Side-chain replacements in a nanobody designed against an ArsR family regulator

The target was an ArsR family transcriptional regulator from Alphaproteobacteria.

Target sequence: MTDLLNTRMLPGVRWEILRTLHVGGHLGATEAMCQQVVNAAFVGVTAETLRNQFDYLEKRKLIEVQRSELDPWRATLSRHGTDLVEYRVDCEPGIARPALQG

Starting nanobody, numbered sequentially along the chain: QVQLVESGGGVVQAGGSLRLSCAASGSIGRILVMAWYRQAPGNVRRLVAAIDSDRGRTNYEDSVRGRFTISRDNAENTVSLQMNSLKPEDTAIYYCNVLTRDPSIQSFSMSWGQGTQVTVSS

Structure prediction before any mutation:
Amino acid sequence: MTDLLNTRMLPGVRWEILRTLHVGGHLGATEAMCQQVVNAAFVGVTAETLRNQFDYLEKRKLIEVQRSELDPWRATLSRHGTDLVEYRVDCEPGIARPALQG
Amino acid sequence: QVQLVESGGGVVQAGGSLRLSCAASGSIGRILVMAWYRQAPGNVRRLVAAIDSDRGRTNYEDSVRGRFTISRDNAENTVSLQMNSLKPEDTAIYYCNVLTRDPSIQSFSMSWGQGTQVTVSS
Repeated sequence: MTDLLNTRMLPGVRWEILRTLHVGGHLGATEAMCQQVVNAAFVGVTAETLRNQFDYLEKRKLIEVQRSELDPWRATLSRHGTDLVEYRVDCEPGIARPALQG
Repeated sequence: QVQLVESGGGVVQAGGSLRLSCAASGSIGRILVMAWYRQAPGNVRRLVAAIDSDRGRTNYEDSVRGRFTISRDNAENTVSLQMNSLKPEDTAIYYCNVLTRDPSIQSFSMSWGQGTQVTVSS
């Protein structure tokens, strides 16, 4: 039950990550910074979940991830990720990008 | 850098109330998210409540919903956590966490407080 509800939240979590990285500019953001933004919207998103979503978004070529064993991971938007966040390309099914109003 | 000063922790009987406060100072920039986390002994640090003033959202861990209220004083860059109907399982170190947009680096800056102990006795 809880896993099903978390799965339904993941497209929203992915959008919040992409929006956060967009605000972060060329430096992007760490997973910890993204987690803080996501936790303000979604209950119980763990660091493990955040890292899984970083992996997901990188596999989709929307972000680039700098991984470390000692420090939080850091991500930046790719060109394709930037185009997606800026509504210059169609959105993918696994990302809950809000509908454009006008 | 951003400095955080936490206050309001202590020992209280079950059913009682405490108010935690966290004041941010220094090179703050624009505050985006302020939050309280807690860590009980032997456990990981977990979200208690968060306020995202930039997006107009608040959020609470399920176990505290209805009992705790997070609030922000924009003029004072202070976040507070009003904790009512306290239970022994609320015993933990409570940490303030602040995310800002720092114009000097044109990116985010994130800071943690040193923590304040809350102990709820039965």

None of these binders was made or tested, so every structure and binding effect here is a prediction.

When introduced into this binder, R57N was predicted to impair binding severely. R57, in CDR2, had formed a salt bridge with the target's E16 and rested against its A41. Asparagine is shorter and uncharged, so it may have lacked the reach for either. The mutant had no reliable docked position from which to check that.

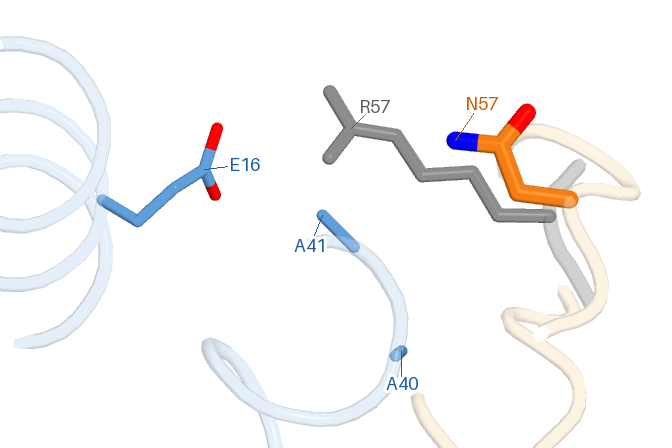
R57N beside target residues E16, A40 and A41, with the old side chain in gray, the new one in orange and the target in blue. Only one of the repeated predictions is pictured each time, with dashes for its possible hydrogen bonds; only those that persist from model to model count as bonds in the text.

Predicted binding with R101E worsened sharply. This CDR3 arginine had only grazed the target's V23, and the mutant could not be placed with confidence. A carboxylate may have been unwelcome near that nonpolar side chain, but so faint a contact hardly explained the size of the drop.

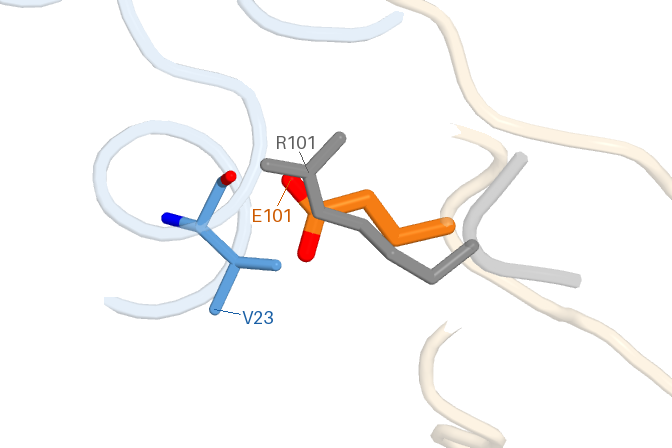
R101E near the target's V23.

Under S107P, modelled binding was far worse. S107, also in CDR3, had just brushed the target's L27. Proline removes the hydroxyl and the backbone NH and restricts the chain, so it could have distorted the loop. No dependable complex emerged to show whether it did.

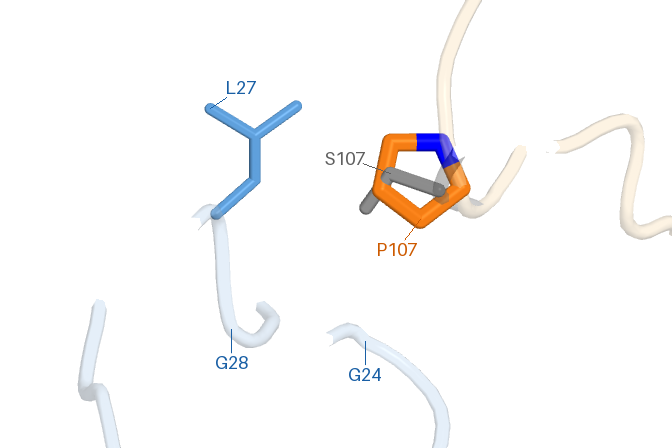
S107P with target residues G24, L27 and G28.

My guess from the prediction was that A35I+N97S+S107H weakened binding greatly. A35 in CDR1 had sat at the edge of the target's Q36, N97 in CDR3 had hydrogen bonded to that glutamine, and S107 had been near the target's L27. Shortening a polar partner while adding bulk elsewhere could have spoiled the fit, but the docking was uncertain and no single replacement could be blamed.

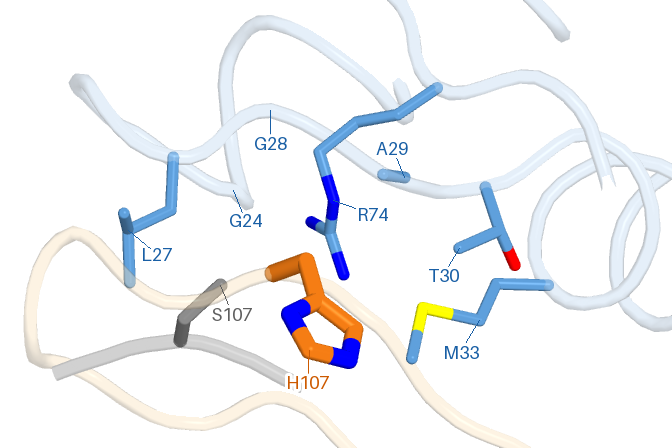
S107H, with the mutant laid onto the earlier design's pose, near target residues G24, L27, G28 and R74.

Once introduced, I105F was expected to impair binding badly. I105 in CDR3 had made only glancing contact with the target's L27. Phenylalanine is also hydrophobic, though larger and flatter. The mutant found no convincing binding position, and the old contact did not explain why.

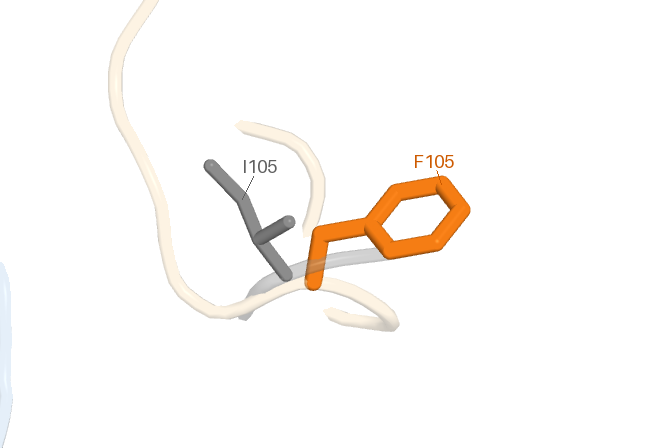
I105F, with no target residue close enough to be drawn.

Computed binding with R55D+N97S+S107H fell steeply. R55 in CDR2 had formed a salt bridge with the target's E16 while lying near its similarly charged R19. Aspartate would relieve that repulsion but put a negative charge near E16. The complex was unreliable, and since N97S and S107H had both appeared in an earlier poor mutant, the effect of the charge reversal remained unknown.

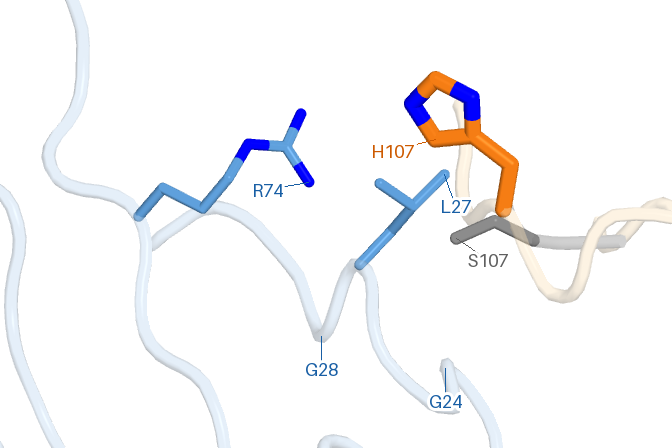
S107H in the mutant overlaid on the earlier design's pose, with target residues G24, L27, G28 and R74.

Under R101L, predicted binding was better, and this became the best design so far. Leucine grazed the target's V23 just as arginine had, so the contacts did not account for the gain. Together with R101E, the result suggested that this spot needed no positive charge and preferred a nonpolar side chain to an acidic one.

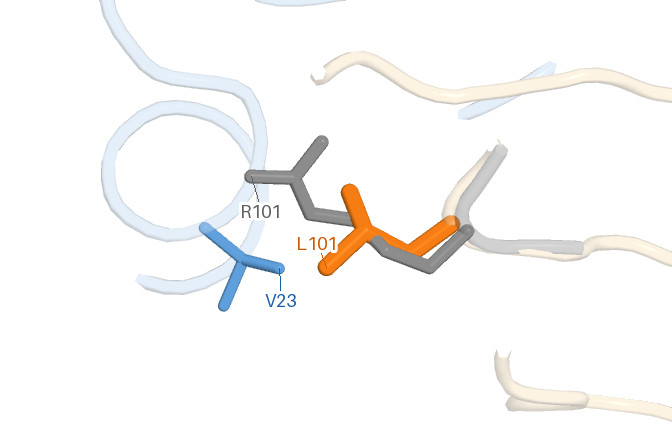
R101L near the target's V23.

My reading of the model was that R57D+F108A+S109L, added on top of R101L, weakened binding drastically. In CDR3, F108 had covered the target's T20, V23, G24, A29 and M33, while S109 had skimmed M33. Alanine would leave much of that patch bare, and aspartate at binder position 57 would turn the attraction to the target's E16 into repulsion. Either could have contributed, but the replacements came together and gave no trustworthy complex.

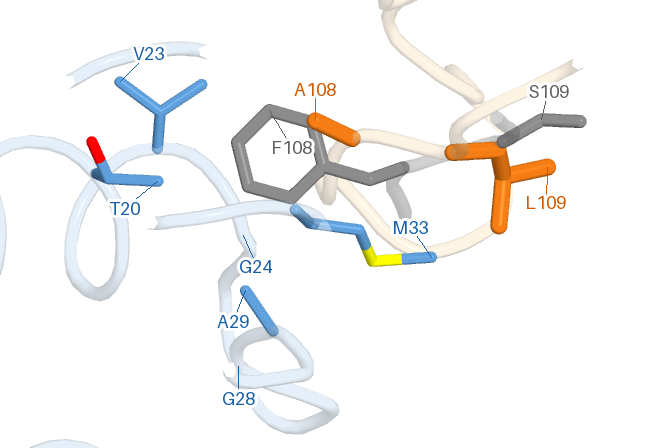
F108A and S109L, laid onto the earlier design's pose, with target residues T20, V23, G24, A29 and M33.

When introduced into the binder, D54E had essentially no predicted effect on binding, and it was not kept. D54 in CDR2 had been in marginal contact with the target's R19. The longer glutamate held no lasting contact, although the binder's N59 now leaned on the target's V43. Extra reach apparently bought nothing here.

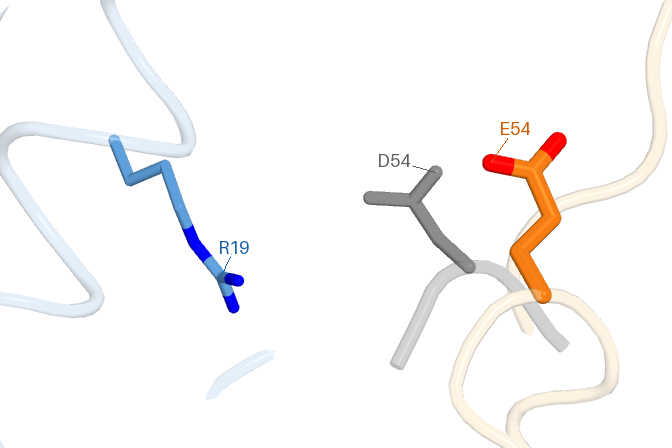
D54E near the target's R19.

Modelled binding with T100S improved, and the replacement joined R101L in the best design so far. Neither threonine nor serine at this CDR3 position stayed in contact with the target. Removing the methyl group may have let the loop settle more comfortably, but the contacts offered no explanation.

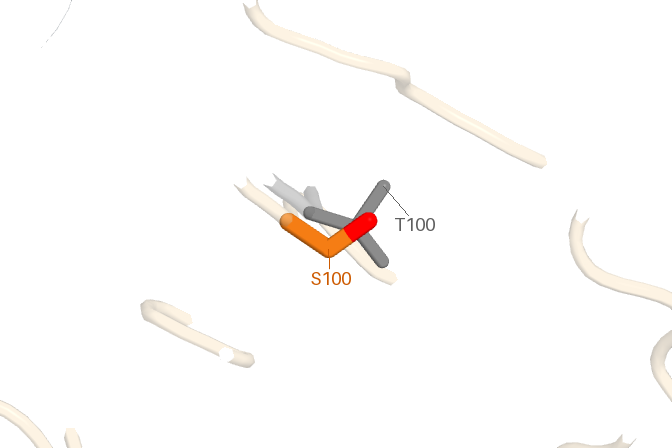
T100S, with no target residue near enough to show.

Under D54L+R55K+S107L, computed binding was much worse. In the best design so far, D54 had formed a salt bridge with the target's R19, R55 had paired with its E16 and lain against R19, and S107 had rested on its L27. The mutant removed the acid, swapped arginine's broad guanidinium for lysine's compact amine, and enlarged the serine. It did not dock convincingly, and these effects could not be separated.

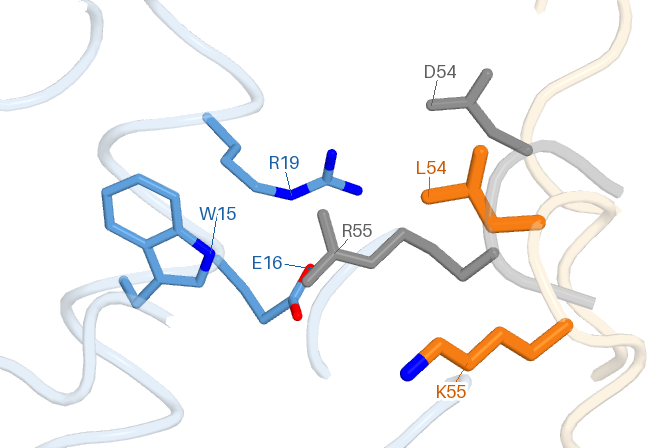
R55K and D54L with target residues W15, E16 and R19.

My guess, going by the prediction, was that D54S+F108I+M110L strengthened binding, and all three were carried into the best design so far. Serine gave up the salt bridge to the target's R19. In CDR3, I108 kept the target's V23, G24 and M33 but left T20 and A29, while L110 covered the target's A32, M33 and Q36 as methionine had. The binder's N97 regained its hydrogen bond to Q36 and its I105 settled against L27, though its framework Y37 stopped packing against Q36. Compact branched side chains may have suited this largely nonpolar surface, but this mutant alone could not show which replacement helped.

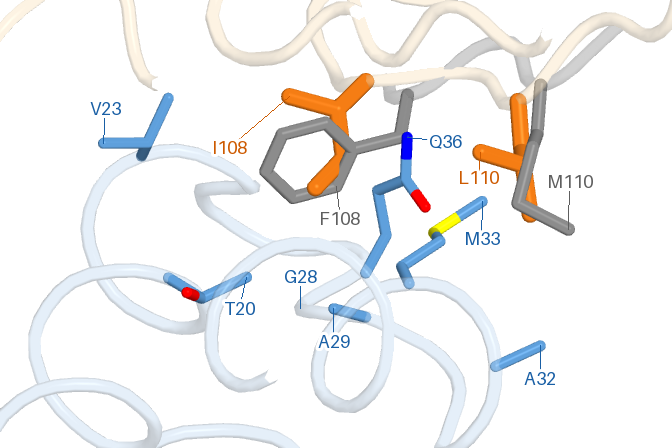
F108I and M110L with target residues V23, A32, M33 and Q36.

Introduced into that design, I108N left predicted binding about the same and was set aside. Asparagine traded isoleucine's packing for hydrogen bonds to the target backbone at G24 and G28, plus contact with L27. The binder's L101 now lay against the target's V23, and its P103 against G24 and G25. Meanwhile its I105 and S107 left L27, and S107 lost a hydrogen bond to the G24 backbone. The gains and losses seemed to cancel, so position 108 did not have to be hydrophobic.

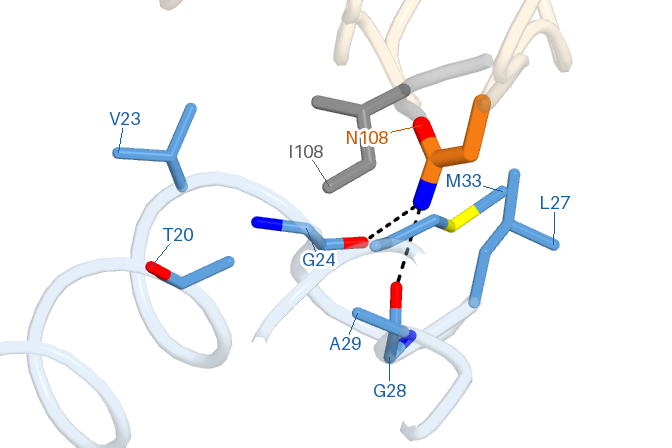
I108N with target residues V23, G24, L27, G28 and M33.

Predicted binding with R57Y worsened greatly. By then R57 lay against the target's A41 without its earlier salt bridge, and tyrosine only skimmed A40 and A41. The binder's Y37 lost a hydrogen bond to the target's N39, and its I105 and L110 came away from L27 and A32, respectively. New contacts from binder L32 to target V23 and binder V33 to target A40 did not compensate. Considering R57N too, arginine's long, flexible shape may have mattered here as well as its charge.

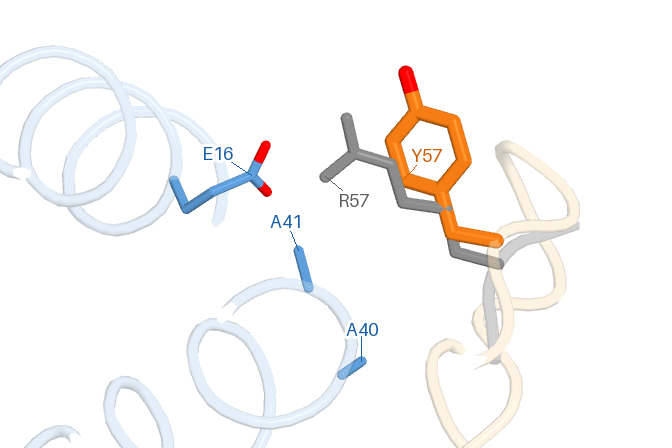
R57Y with target residues E16, A40 and A41.

Under S54D, modelled binding was practically unaffected, so the serine stayed. Restoring aspartate brought back the salt bridge with the target's R19, but the binder's R30 also came near that positive charge. The binder's L32 and V33 picked up the target's V23 and A40, while its I105 lost L27. The salt bridge seemed to offer little net benefit, which suggested that the earlier triple replacement owed its gain to F108I, M110L or both.

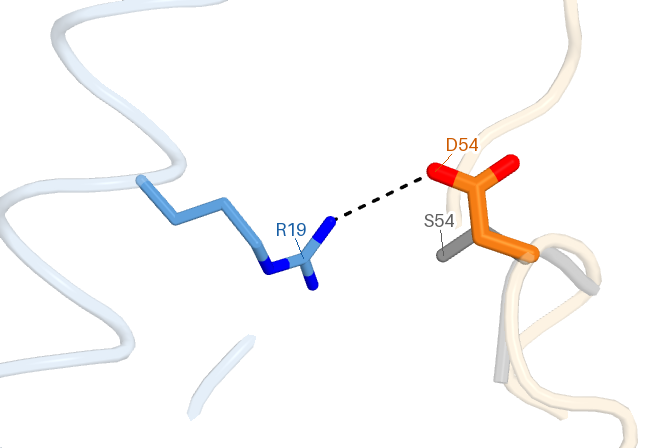
S54D beside the target's R19.

My expectation from the model was that A35I+S107V+I108V weakened binding severely. A35 had been at the fringe of the target's Q36, S107 had hydrogen bonded to the G24 backbone and touched L27, and I108 had covered V23, G24 and M33. The valines removed a hydroxyl and trimmed a packing side chain, while isoleucine may have crowded position 35. With no reliable complex and no isolated replacement, the cause stayed open.

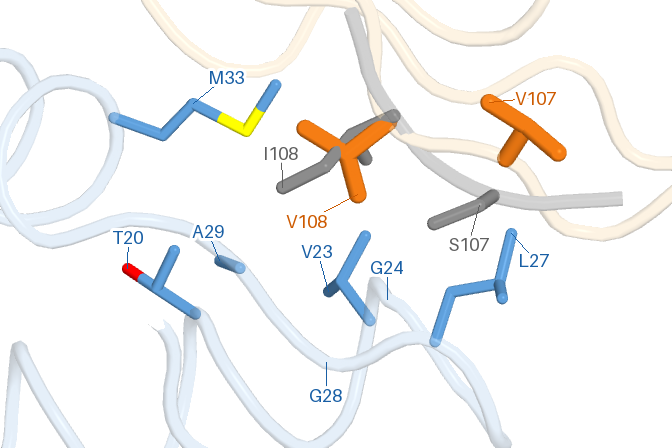
I108V and S107V with target residues V23, G24, L27 and M33.

When introduced, S104R made no real difference to predicted binding and was not retained. Neither side chain at this CDR3 position held on to the target, and the only addition was the binder's V33 meeting the target's A40. The position probably faced solvent, where a long charged residue is easily accommodated.

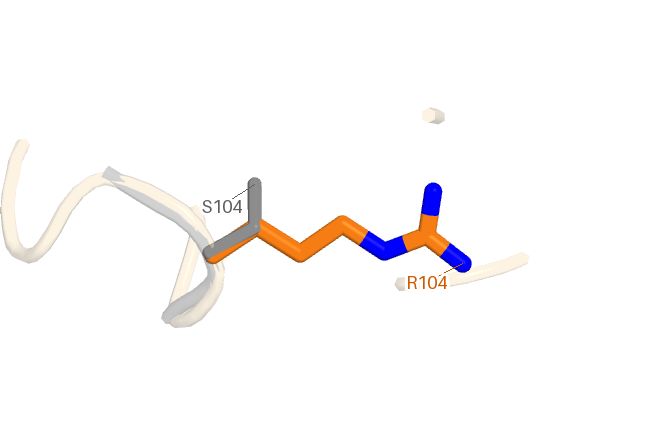
S104R, with no target residue within drawing range.

Computed binding with V33I+A50S+R57Y dropped heavily. V33 in CDR1 had sat against the target's Q36 and V37, A50 in CDR2 against its A40, and R57 against its A41. The mutant added bulk to the first contact and polarity to the second, and could not be docked with confidence. R57Y had already been very costly alone, so little could be learned about the other two.

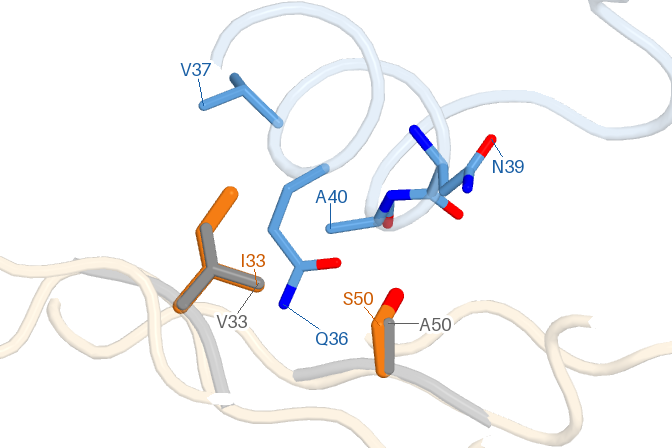
V33I and A50S, laid onto the earlier design's pose, with target residues Q36, V37, N39 and A40.

Under V33P, predicted binding was far worse. Proline kept valine's contact with the target's V37 but exchanged Q36 for A40. The binder's N59 gained the target's V43, while its R55 lost the salt bridge to E16 and moved away from R19. Proline's rigid backbone may have shifted how the loops sat, which would explain a loss extending into CDR2.

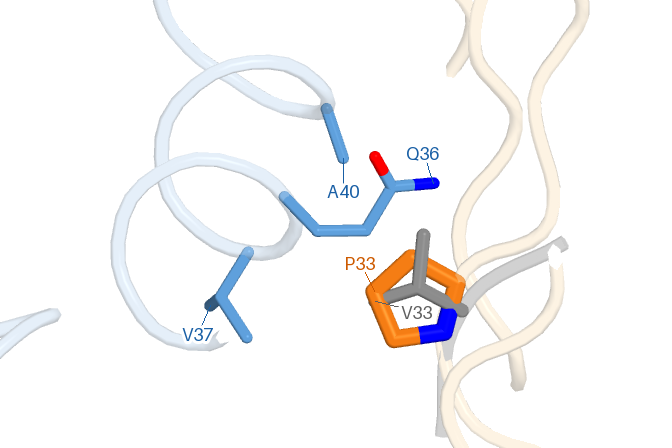
V33P with target residues Q36, V37 and A40.

The best design overall carried D54S+T100S+R101L+F108I+M110L. It was predicted to bind far better than the starting nanobody, with a confidently modelled interface.

Final sequence: QVQLVESGGGVVQAGGSLRLSCAASGSIGRILVMAWYRQAPGNVRRLVAAIDSSRGRTNYEDSVRGRFTISRDNAENTVSLQMNSLKPEDTAIYYCNVLSLDPSIQSISLSWGQGTQVTVSS

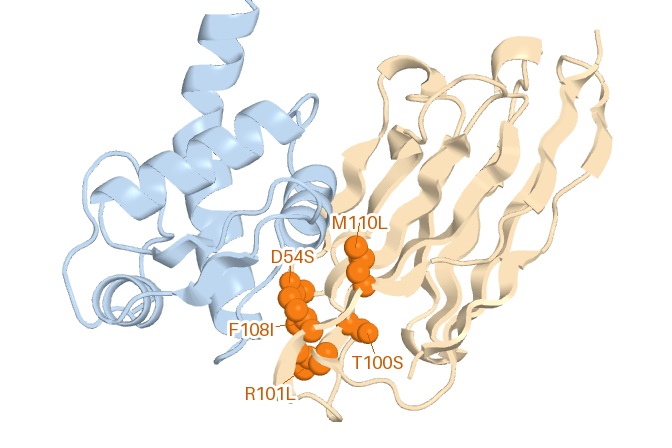
The whole final complex, with the target in pale blue, the binder in pale orange and the side chains that differed from the start as orange spheres.

Taken together, the predictions favored nonpolar CDR3 side chains over the target's V23, L27, A32 and M33, supplied by L99, I105, I108 and L110. Position 108 also accepted an asparagine that bonded to the target backbone. A small serine at 107 reached the backbone of the target's G24, and serine at 100 and leucine at 101 helped for less obvious reasons.

Along the target's Q36 to F42, the favored design paired hydrogen bonding from binder Y37, N59 and N97 with aliphatic packing from V33, L47 and A50. It kept R55 paired with the target's E16 and R57 against its A41. Binder positions 54 and 104 tolerated the single replacements tried, and a salt bridge to the target's R19 appeared optional.

The predictions argued against proline at binder positions 33 or 107, asparagine or tyrosine at 57, glutamate at 101 and phenylalanine at 105. Isoleucine at 35, serine at 97 and replacements of R55 appeared only in poorly performing combinations, so the case against them was weaker.